# Side-chain replacements in a minibinder against a Jannaschia Hpt domain-containing protein

The target was an Hpt domain-containing protein from Jannaschia.

Target sequence: MIDRSRIEELQQEIGTDDLSFIVSVYLDEARTTLDQMAQGLSAEDYARAAHFLRSGALNIGLSGIAVLAAQMVSEIAANLYIAQPISAVRLGEVLDQTMAELEAISAVA

Starting binder sequence: MSSREIRRRLRLVLYLHLRLHGSKDEEIREELERAIDEAAERADAESIRAVLELFNEYFPGDPDIEGLVSRIIRRLIEEVEA

Predicted starting complex, target first:
């Protein structure tokens, strides 16, 4: 769920404290996006969620979230999001696994 | 929250934005840096919010600005007001 090389590169560029800060902000907002998806999103809000999730995930190196967000973007482009949208359950699973992998790195360091 | 910490966090936001866009408009970058320096000196919510407004002025409708950049800056405002 994570690109360790990308995360380590960013950590060296900005330091551990700043990395922890931006990751916490991103994951809090991703959790908010999860809650909104559970309530149902318009096509416009689904697209906005997909772009937010993808942008931050690629910047930080959260590859599991980035792949999921790319699938959301692909569904929008193919007009398939109505029939088989990415579920809040799936995003929750990806978020939980991403957090577990990030914690494993922090426990070693 | 110290002026040094505010400057570091706002420069972090600018760095993250430039990583995504690769923009080289030096005049815009310099203006953002000046606003960041003023916000660090004043260390108040008003001047920090002015940095966010400047991002929105120069990059209207940008998903990164409406998303992660805005959220980091708003978190910083909350910490200064606490």
């Amino acid at each position: 769920m994570i690109d360790r090389s990308r995360i380590e590169e960013l950590q060296q560029e900005i330091g551990t404290d700043d990395l922890s800060f931006i990751v916490s902000v991103y994951l809090d907002e991703a959790r908010t996006t999860l809650d909104q998806m559970a309530q149902g999103l318009s096509a416009e809000d689904y697209a906005r969620a997909a772009h937010f999730l993808r942008s931050g995930a690629l910047n930080i190196g959260l590859s599991g979230i980035a792949v999921l967000a790319a699938q959301m973007v692909s569904e929008i482009a193919a007009n398939l999001y109505i029939a088989q949208p990415i579920s809040a359950v799936r995003l929750g699973e990806v978020l939980d696994q991403t957090m577990a992998e990030l914690e494993a790195i922090s426990a070693v360091a | 929250m110290s002026s040094r910490e505010i400057r570091r966090r706002l420069r972090l936001v600018l760095y993250l934005h430039l990583r995504l866009h690769g923009s080289k408009d030096e005049e815009i970058r310099e203006e953002l840096e000046r606003a960041i320096d003023e916000a660090a000196e004043r260390a108040d919510a008003e001047s920090i919010r002015a940095v966010l407004e400047l991002f929105n002025e120069y990059f209207p409708g940008d998903p990164d600005i409406e998303g992660l950049v805005s959220r980091i800056i708003r978190r910083l405002i909350e910490e200064v007001e606490a």

All structures were predicted, and every verdict on binding was computed from those models rather than measured.

## The target-facing sides of helices 1 and 4

The first mutant, R9→S + E79→L, was disfavored by the calculation relative to the starting design, which remained the incumbent. R9, on binder helix 1, had formed a salt bridge with target D18 and rested against target F21, while E79, on helix 4, had no stable contact. The mutant could not be placed reliably on the target. Serine lacks arginine's charge and reach, a plausible cost, but the two replacements were not separated.

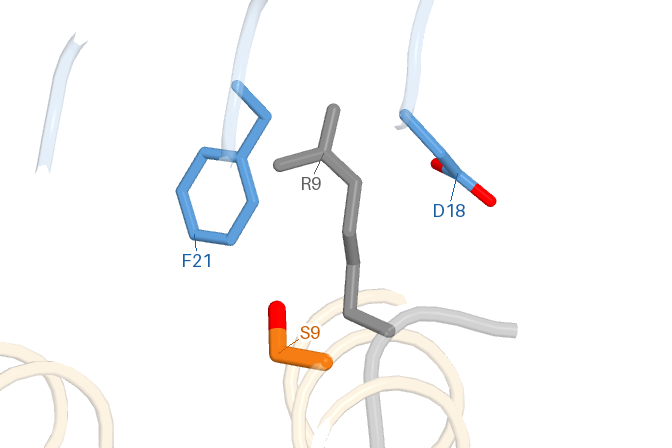
R9→S beside target D18 and F21, with the old side chain in gray, the new one in orange and target residues in blue. Each close-up shows one of several predicted models, with close polar atoms joined by dashes; the text goes by what most predictions agree on, which may be fewer bonds.

The calculation strongly disfavored R8→Y + Y15→L. In the incumbent, binder R8 lay against target D18, and binder Y15 covered target E13 and I14 while hydrogen bonding to E13. The pair removed a positive charge and a hydroxyl group from beside acidic residues, but with no dependable model of the complex, neither loss could be singled out.

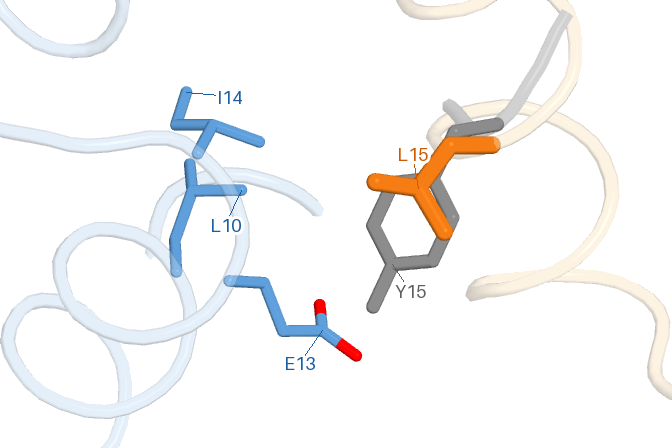
Y15→L with target L10, E13 and I14.

L68→R was strongly disfavored on its own. The leucine, on binder helix 4, had packed against target Y26, and the arginine mutant had no well-defined binding position. A long, charged side chain was probably a poor match for this largely nonpolar site, since burying a charge means stripping away its water.

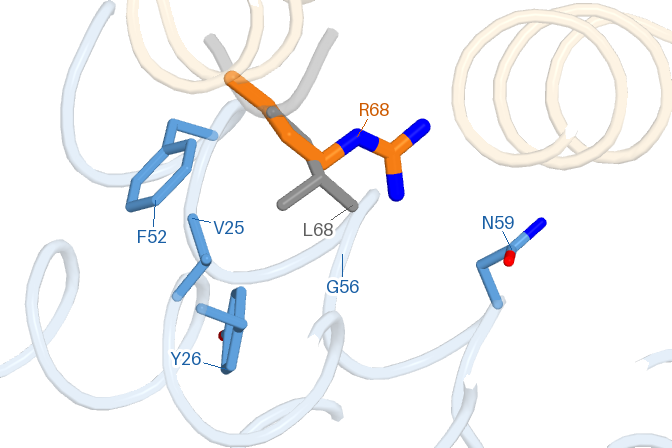
L68→R among target V25, Y26, F52, G56 and N59.

L16→Q + L68→F was also disfavored. Binder L16 had contacted target I22 and made a backbone hydrogen bond to target N59, while binder L68 had met target Y26. The new arrangement was too uncertain to read. Glutamine may have brought unwelcome polarity to a hydrophobic contact, or the rigid phenylalanine ring may have fitted less well than leucine.

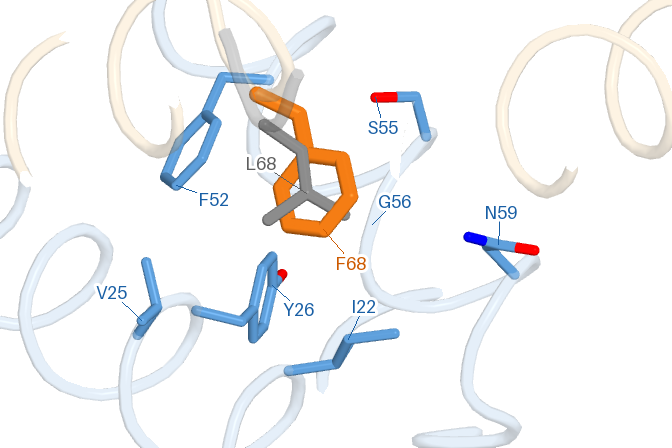
L68→F with surrounding target residues, including I22, V25, Y26 and F52.

## Around target E29 and N59

With R71→Q, the calculation showed no clear preference, and the incumbent was kept. R71, on binder helix 4, had both packed against target E29 and formed a salt bridge with it. Glutamine preserved the packing without the charge pair, suggesting that this salt bridge was dispensable.

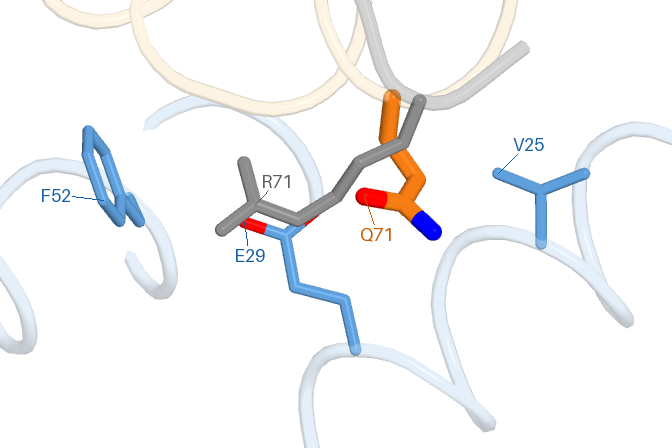
R71→Q near target V25, E29 and F52.

L20→H was likewise neutral and was not adopted. The leucine on binder helix 1 had rested on target N59, whereas histidine only grazed target S55 and N59. The salt bridge from binder R9 to target D18 also disappeared. Neither close packing at position 20 nor that bridge appeared essential to predicted binding.

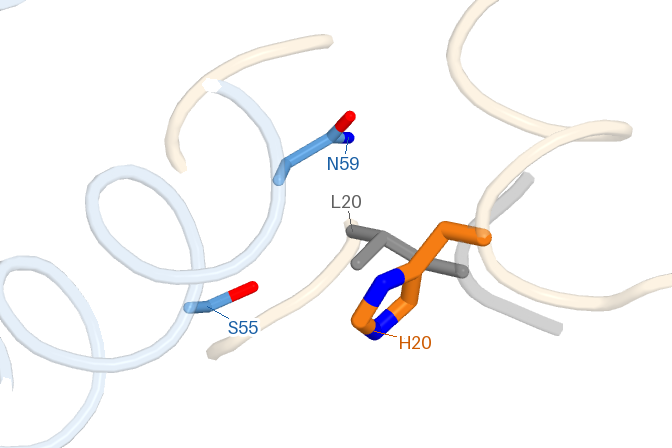
L20→H beside target S55 and N59.

The double mutant L32→A + R71→K was disfavored by the calculation. Position 32, on binder helix 2, had no persistent target contact with either side chain, and lysine kept both the packing and the salt bridge with target E29. Binder L12 even gained contact with target F21, as did binder D64 with target S55. The contacts did not explain the decline.

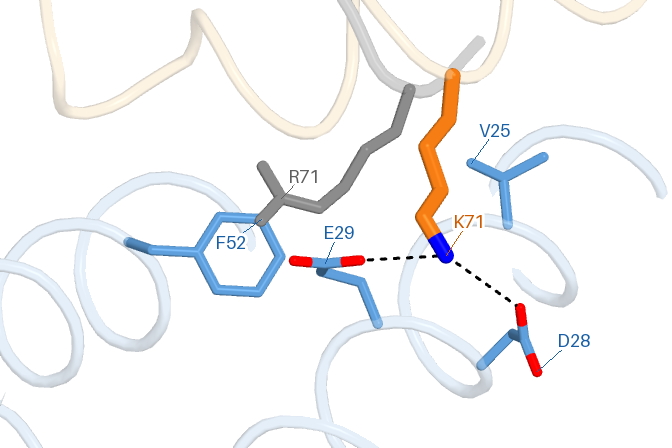
R71→K with target V25, D28, E29 and F52.

R71→M came out about level with the incumbent and was set aside. Methionine gave up the salt bridge to target E29 but lay against both E29 and target F52, while binder R9 lost its bridge to target D18. Added nonpolar contact from the flexible side chain may have offset the missing charge pairs.

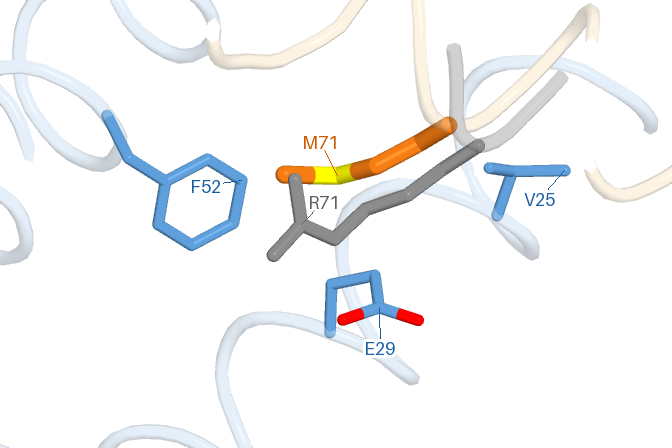
R71→M near target V25, E29 and F52.

The calculation disfavored L68→V + R71→F. Binder V68 contacted target G56 instead of Y26, and binder F71 packed against target E29 and F52 without a salt bridge. The bridge between binder R9 and target D18 was again absent. Because methionine at position 71 had produced similar changes without penalty, suspicion fell on the shorter side chain at 68, although the bulk of F71 could also have mattered.

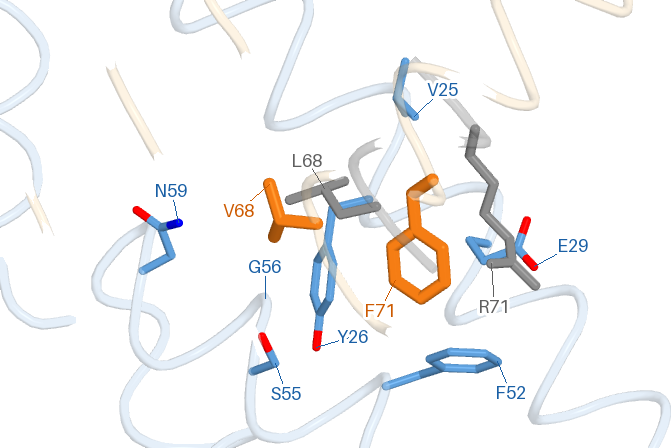
L68→V + R71→F with nearby target residues, including Y26, E29, F52 and G56.

## Helix 1 along target E13, I14 and I22

R8→N + Y15→I was neither favored nor disfavored, so the incumbent stood. Binder N8 no longer held contact with target D18. Binder I15 still covered target E13 and I14, without the hydrogen bond, and binder R19 gained packing against target R6. The charge at 8 and the hydroxyl at 15 thus seemed expendable, and the setback with R8→Y + Y15→L more likely reflected the particular side chains introduced.

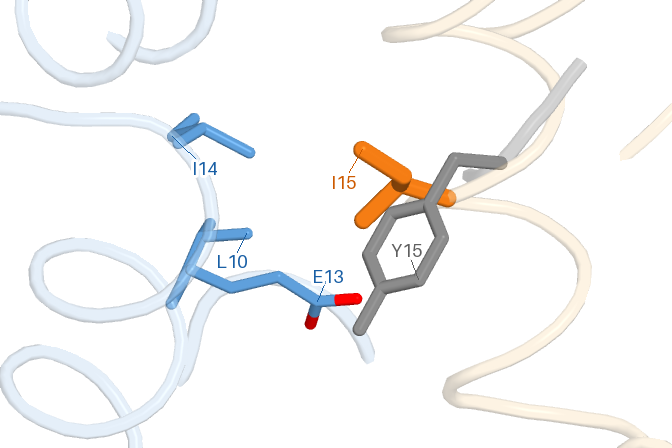
Y15→I with target L10, E13 and I14.

L16→H + L20→Y was heavily disfavored. The two binder leucines had contacted target I22 and N59, and their replacement by polar aromatic residues left no trustworthy placement of the binder. Histidine had been tolerated at position 20, which pointed toward position 16 as the sensitive site, but the larger tyrosine could not be cleared.

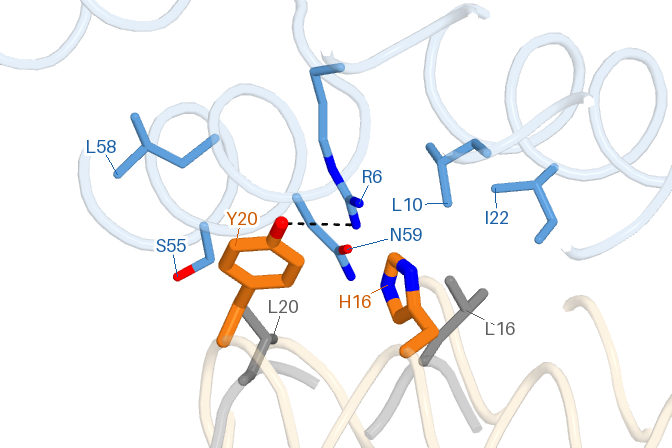
L16→H + L20→Y with target R6, L10, I22, S55, L58 and N59.

The calculation also disfavored L16→R + I72→F by a wide margin. Binder L16 had lain against target I22, and I72, on binder helix 4, against target F21 and V25. No reliable complex emerged. Every mutant with a polar or charged residue at 16 had fared poorly, consistent with a need for hydrophobicity there. Each carried a second replacement, however, and here phenylalanine may have crowded the site at 72.

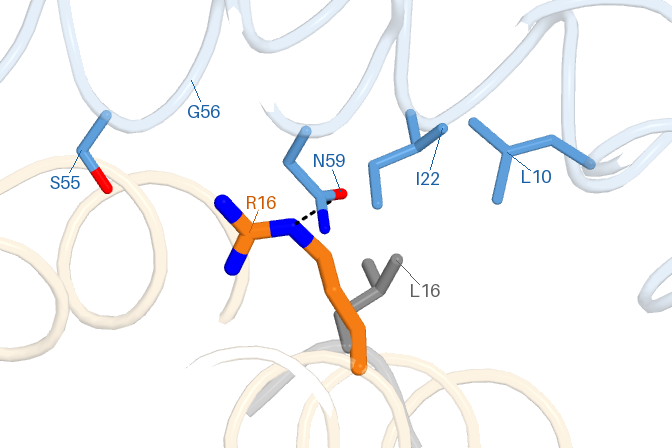
L16→R among target L10, I22, S55, G56 and N59.

## The target helix from D18 to E29

S70→G + R71→K was favored by the calculation and became the incumbent. Binder position 70 had no stable target contact before or after, and K71 retained arginine's packing and salt bridge with target E29. Elsewhere, binder E66 gained a salt bridge with target R48, binder L68 reached target V25 and binder L20 reached target S55, while binder R9 lost its bridge to target D18.

A small shift in how the binder sat could account for these scattered changes. Lysine had also been present in the disfavored L32→A + R71→K, so the gain could be assigned only to the pair.

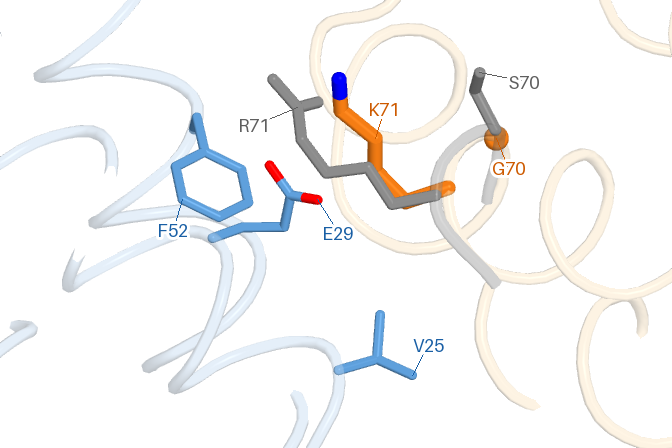
S70→G + R71→K with target V25, E29 and F52.

Made on that background, L12→A was favored and was carried forward as well. The leucine on binder helix 1 had touched target I14, D18 and I22, whereas alanine touched only I14. Binder R8 gained packing on target D18, and binder R9 recovered its salt bridge to it. Binder L16 and R19 lost their hydrogen bonds to target N59, with L16 now packing against it instead, and binder L20 left target S55.

This single replacement improved predicted binding while reducing its own contact. One reading was that the small side chain let helix 1 settle differently, bringing the neighboring arginines toward target D18.

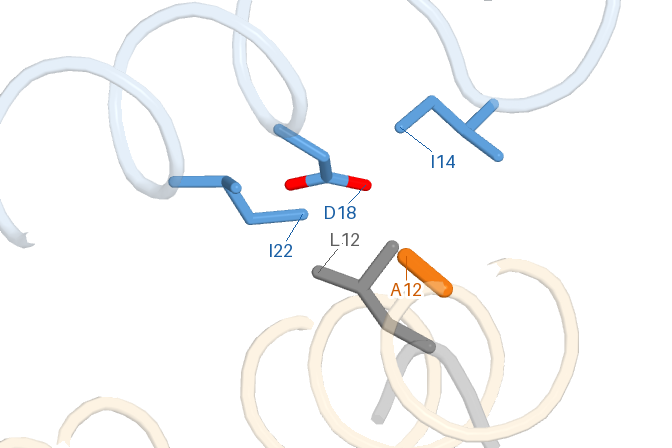
L12→A beside target I14, D18 and I22.

Next, the calculation favored I72→V + E79→L, and both replacements joined the incumbent. Binder V72 kept the contacts with target F21, I22 and V25 that isoleucine had made in the preceding design. Binder E79 had only brushed target F21, but leucine packed against the ring. Binder R9 also gained packing on target D18, and binder L68 on target I22.

Exchanging a carboxylate for a hydrocarbon plausibly extended the hydrophobic interface, while valine may have allowed a closer fit. Neither was tested alone, and E79→L had earlier been part of a disfavored pair with R9→S.

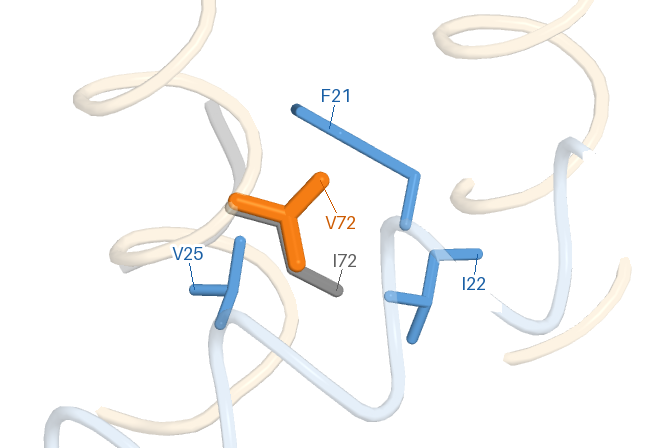
I72→V with target F21, I22 and V25.

## The interface rim and positions beyond it

R8→S + G61→A made no appreciable difference to the calculation and was not retained. Binder R8 had by then both packed against target D18 and formed a salt bridge with it, and serine substituted a hydrogen bond. Binder loop position 61 had no lasting target contact in either form, and binder R19 lost its packing on target R6. A small polar residue appeared sufficient at position 8.

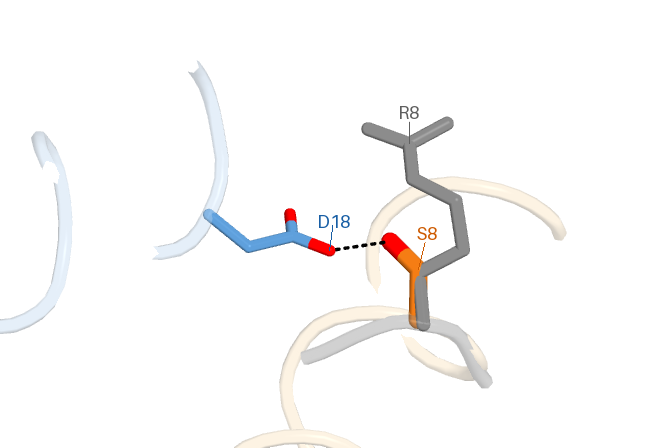
R8→S beside target D18.

Tested alone, L32→A was neutral, leaving the incumbent in place. Neither side chain at this binder helix 2 position engaged the target consistently. Alanine was therefore tolerated here, although the changed background prevented a firm conclusion about its earlier pairing with R71→K.

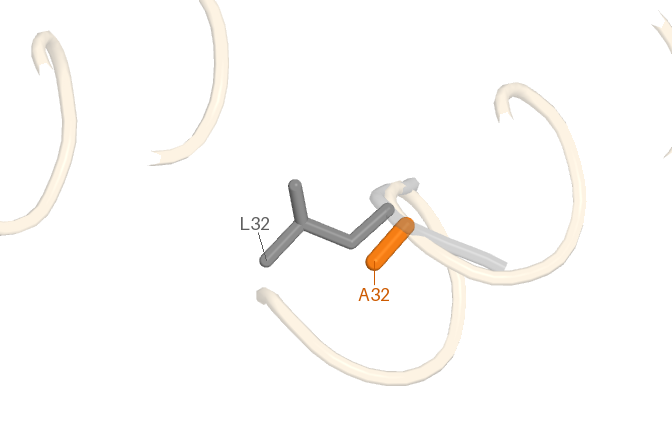
L32→A, with no target residue near enough to be drawn.

The calculation was indifferent to L20→Q, which was not carried forward. Glutamine lay against target N59 just as the binder's leucine had. Together with the histidine result, this suggested that position 20, facing a polar amide, did not require a hydrophobic side chain.

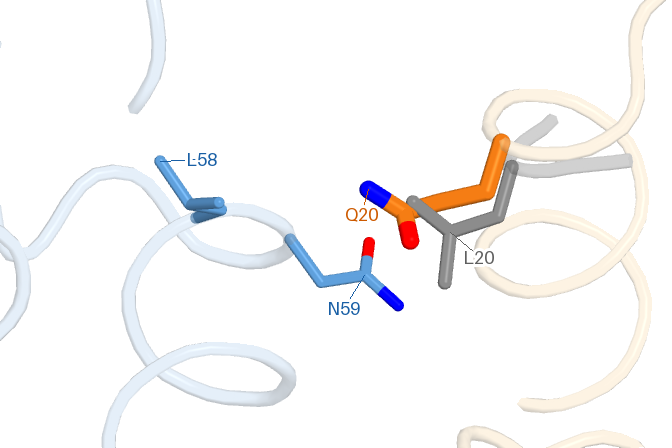
L20→Q with target L58 and N59.

S23→I was neither favored nor disfavored, and the incumbent was unchanged. This binder loop position made no sustained contact with the target as serine or isoleucine, so the added hydrophobic surface apparently found no partner there.

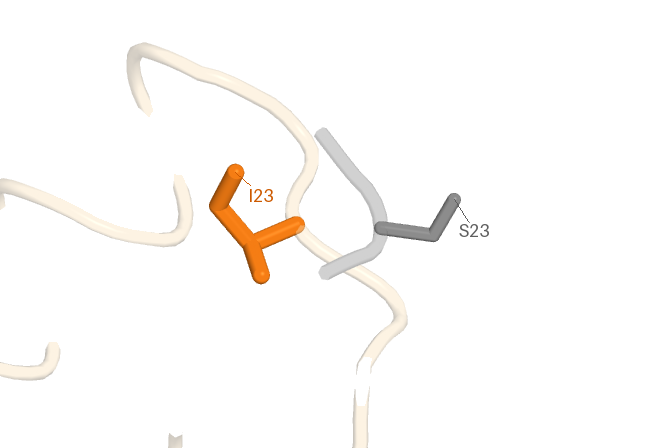
S23→I, with no target residue within drawing range.

## The interface as a whole

The best design overall carried L12→A + S70→G + R71→K + I72→V + E79→L. The calculation strongly favored it over the starting design, and its interface was predicted with confidence.

Final binder sequence: MSSREIRRRLRAVLYLHLRLHGSKDEEIREELERAIDEAAERADAESIRAVLELFNEYFPGDPDIEGLVGKVIRRLIELVEA

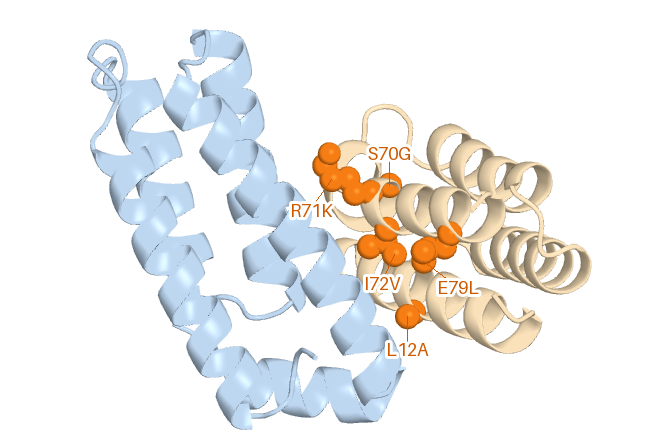
The whole final complex, with the target in pale blue, the binder in pale orange and side chains that differ from the start as orange spheres.

The predictions favored a binder with an aliphatic core spread across helices 1 and 4. Binder L16 met target L10, I22, N59 and I60, and binder L68 met target I22, Y26, G56 and I60. Leucine was the best-supported choice at both positions. Binder V72, L76 and L79 gathered around target F21, with V72 also reaching I22 and V25. At binder position 12, facing target I14, alanine was preferred to leucine, while position 15 could cover target E13 and I14 as tyrosine or, alongside N8, as isoleucine.

Around this core, the favored design set basic side chains against the target's acids: binder R8 and R9 with target D18, binder R19 with target E9, binder K71 with target E29 and binder R75 with target D28. The charges at 8 and 71 could each be given up with little predicted effect, while R19 and R75 were never varied. Lysine at 71 was favored together with glycine at 70, and position 20 accepted histidine or glutamine.

The predictions argued most directly against arginine at binder position 68. On the less certain evidence of paired replacements, they also argued against polar or charged residues at 16, valine or phenylalanine at 68, phenylalanine at 72, serine at 9, and tyrosine at 8 combined with leucine at 15. Overall, they favored well-fitting nonpolar side chains of modest size against target F21, I22 and V25, with charged groups kept at the rim.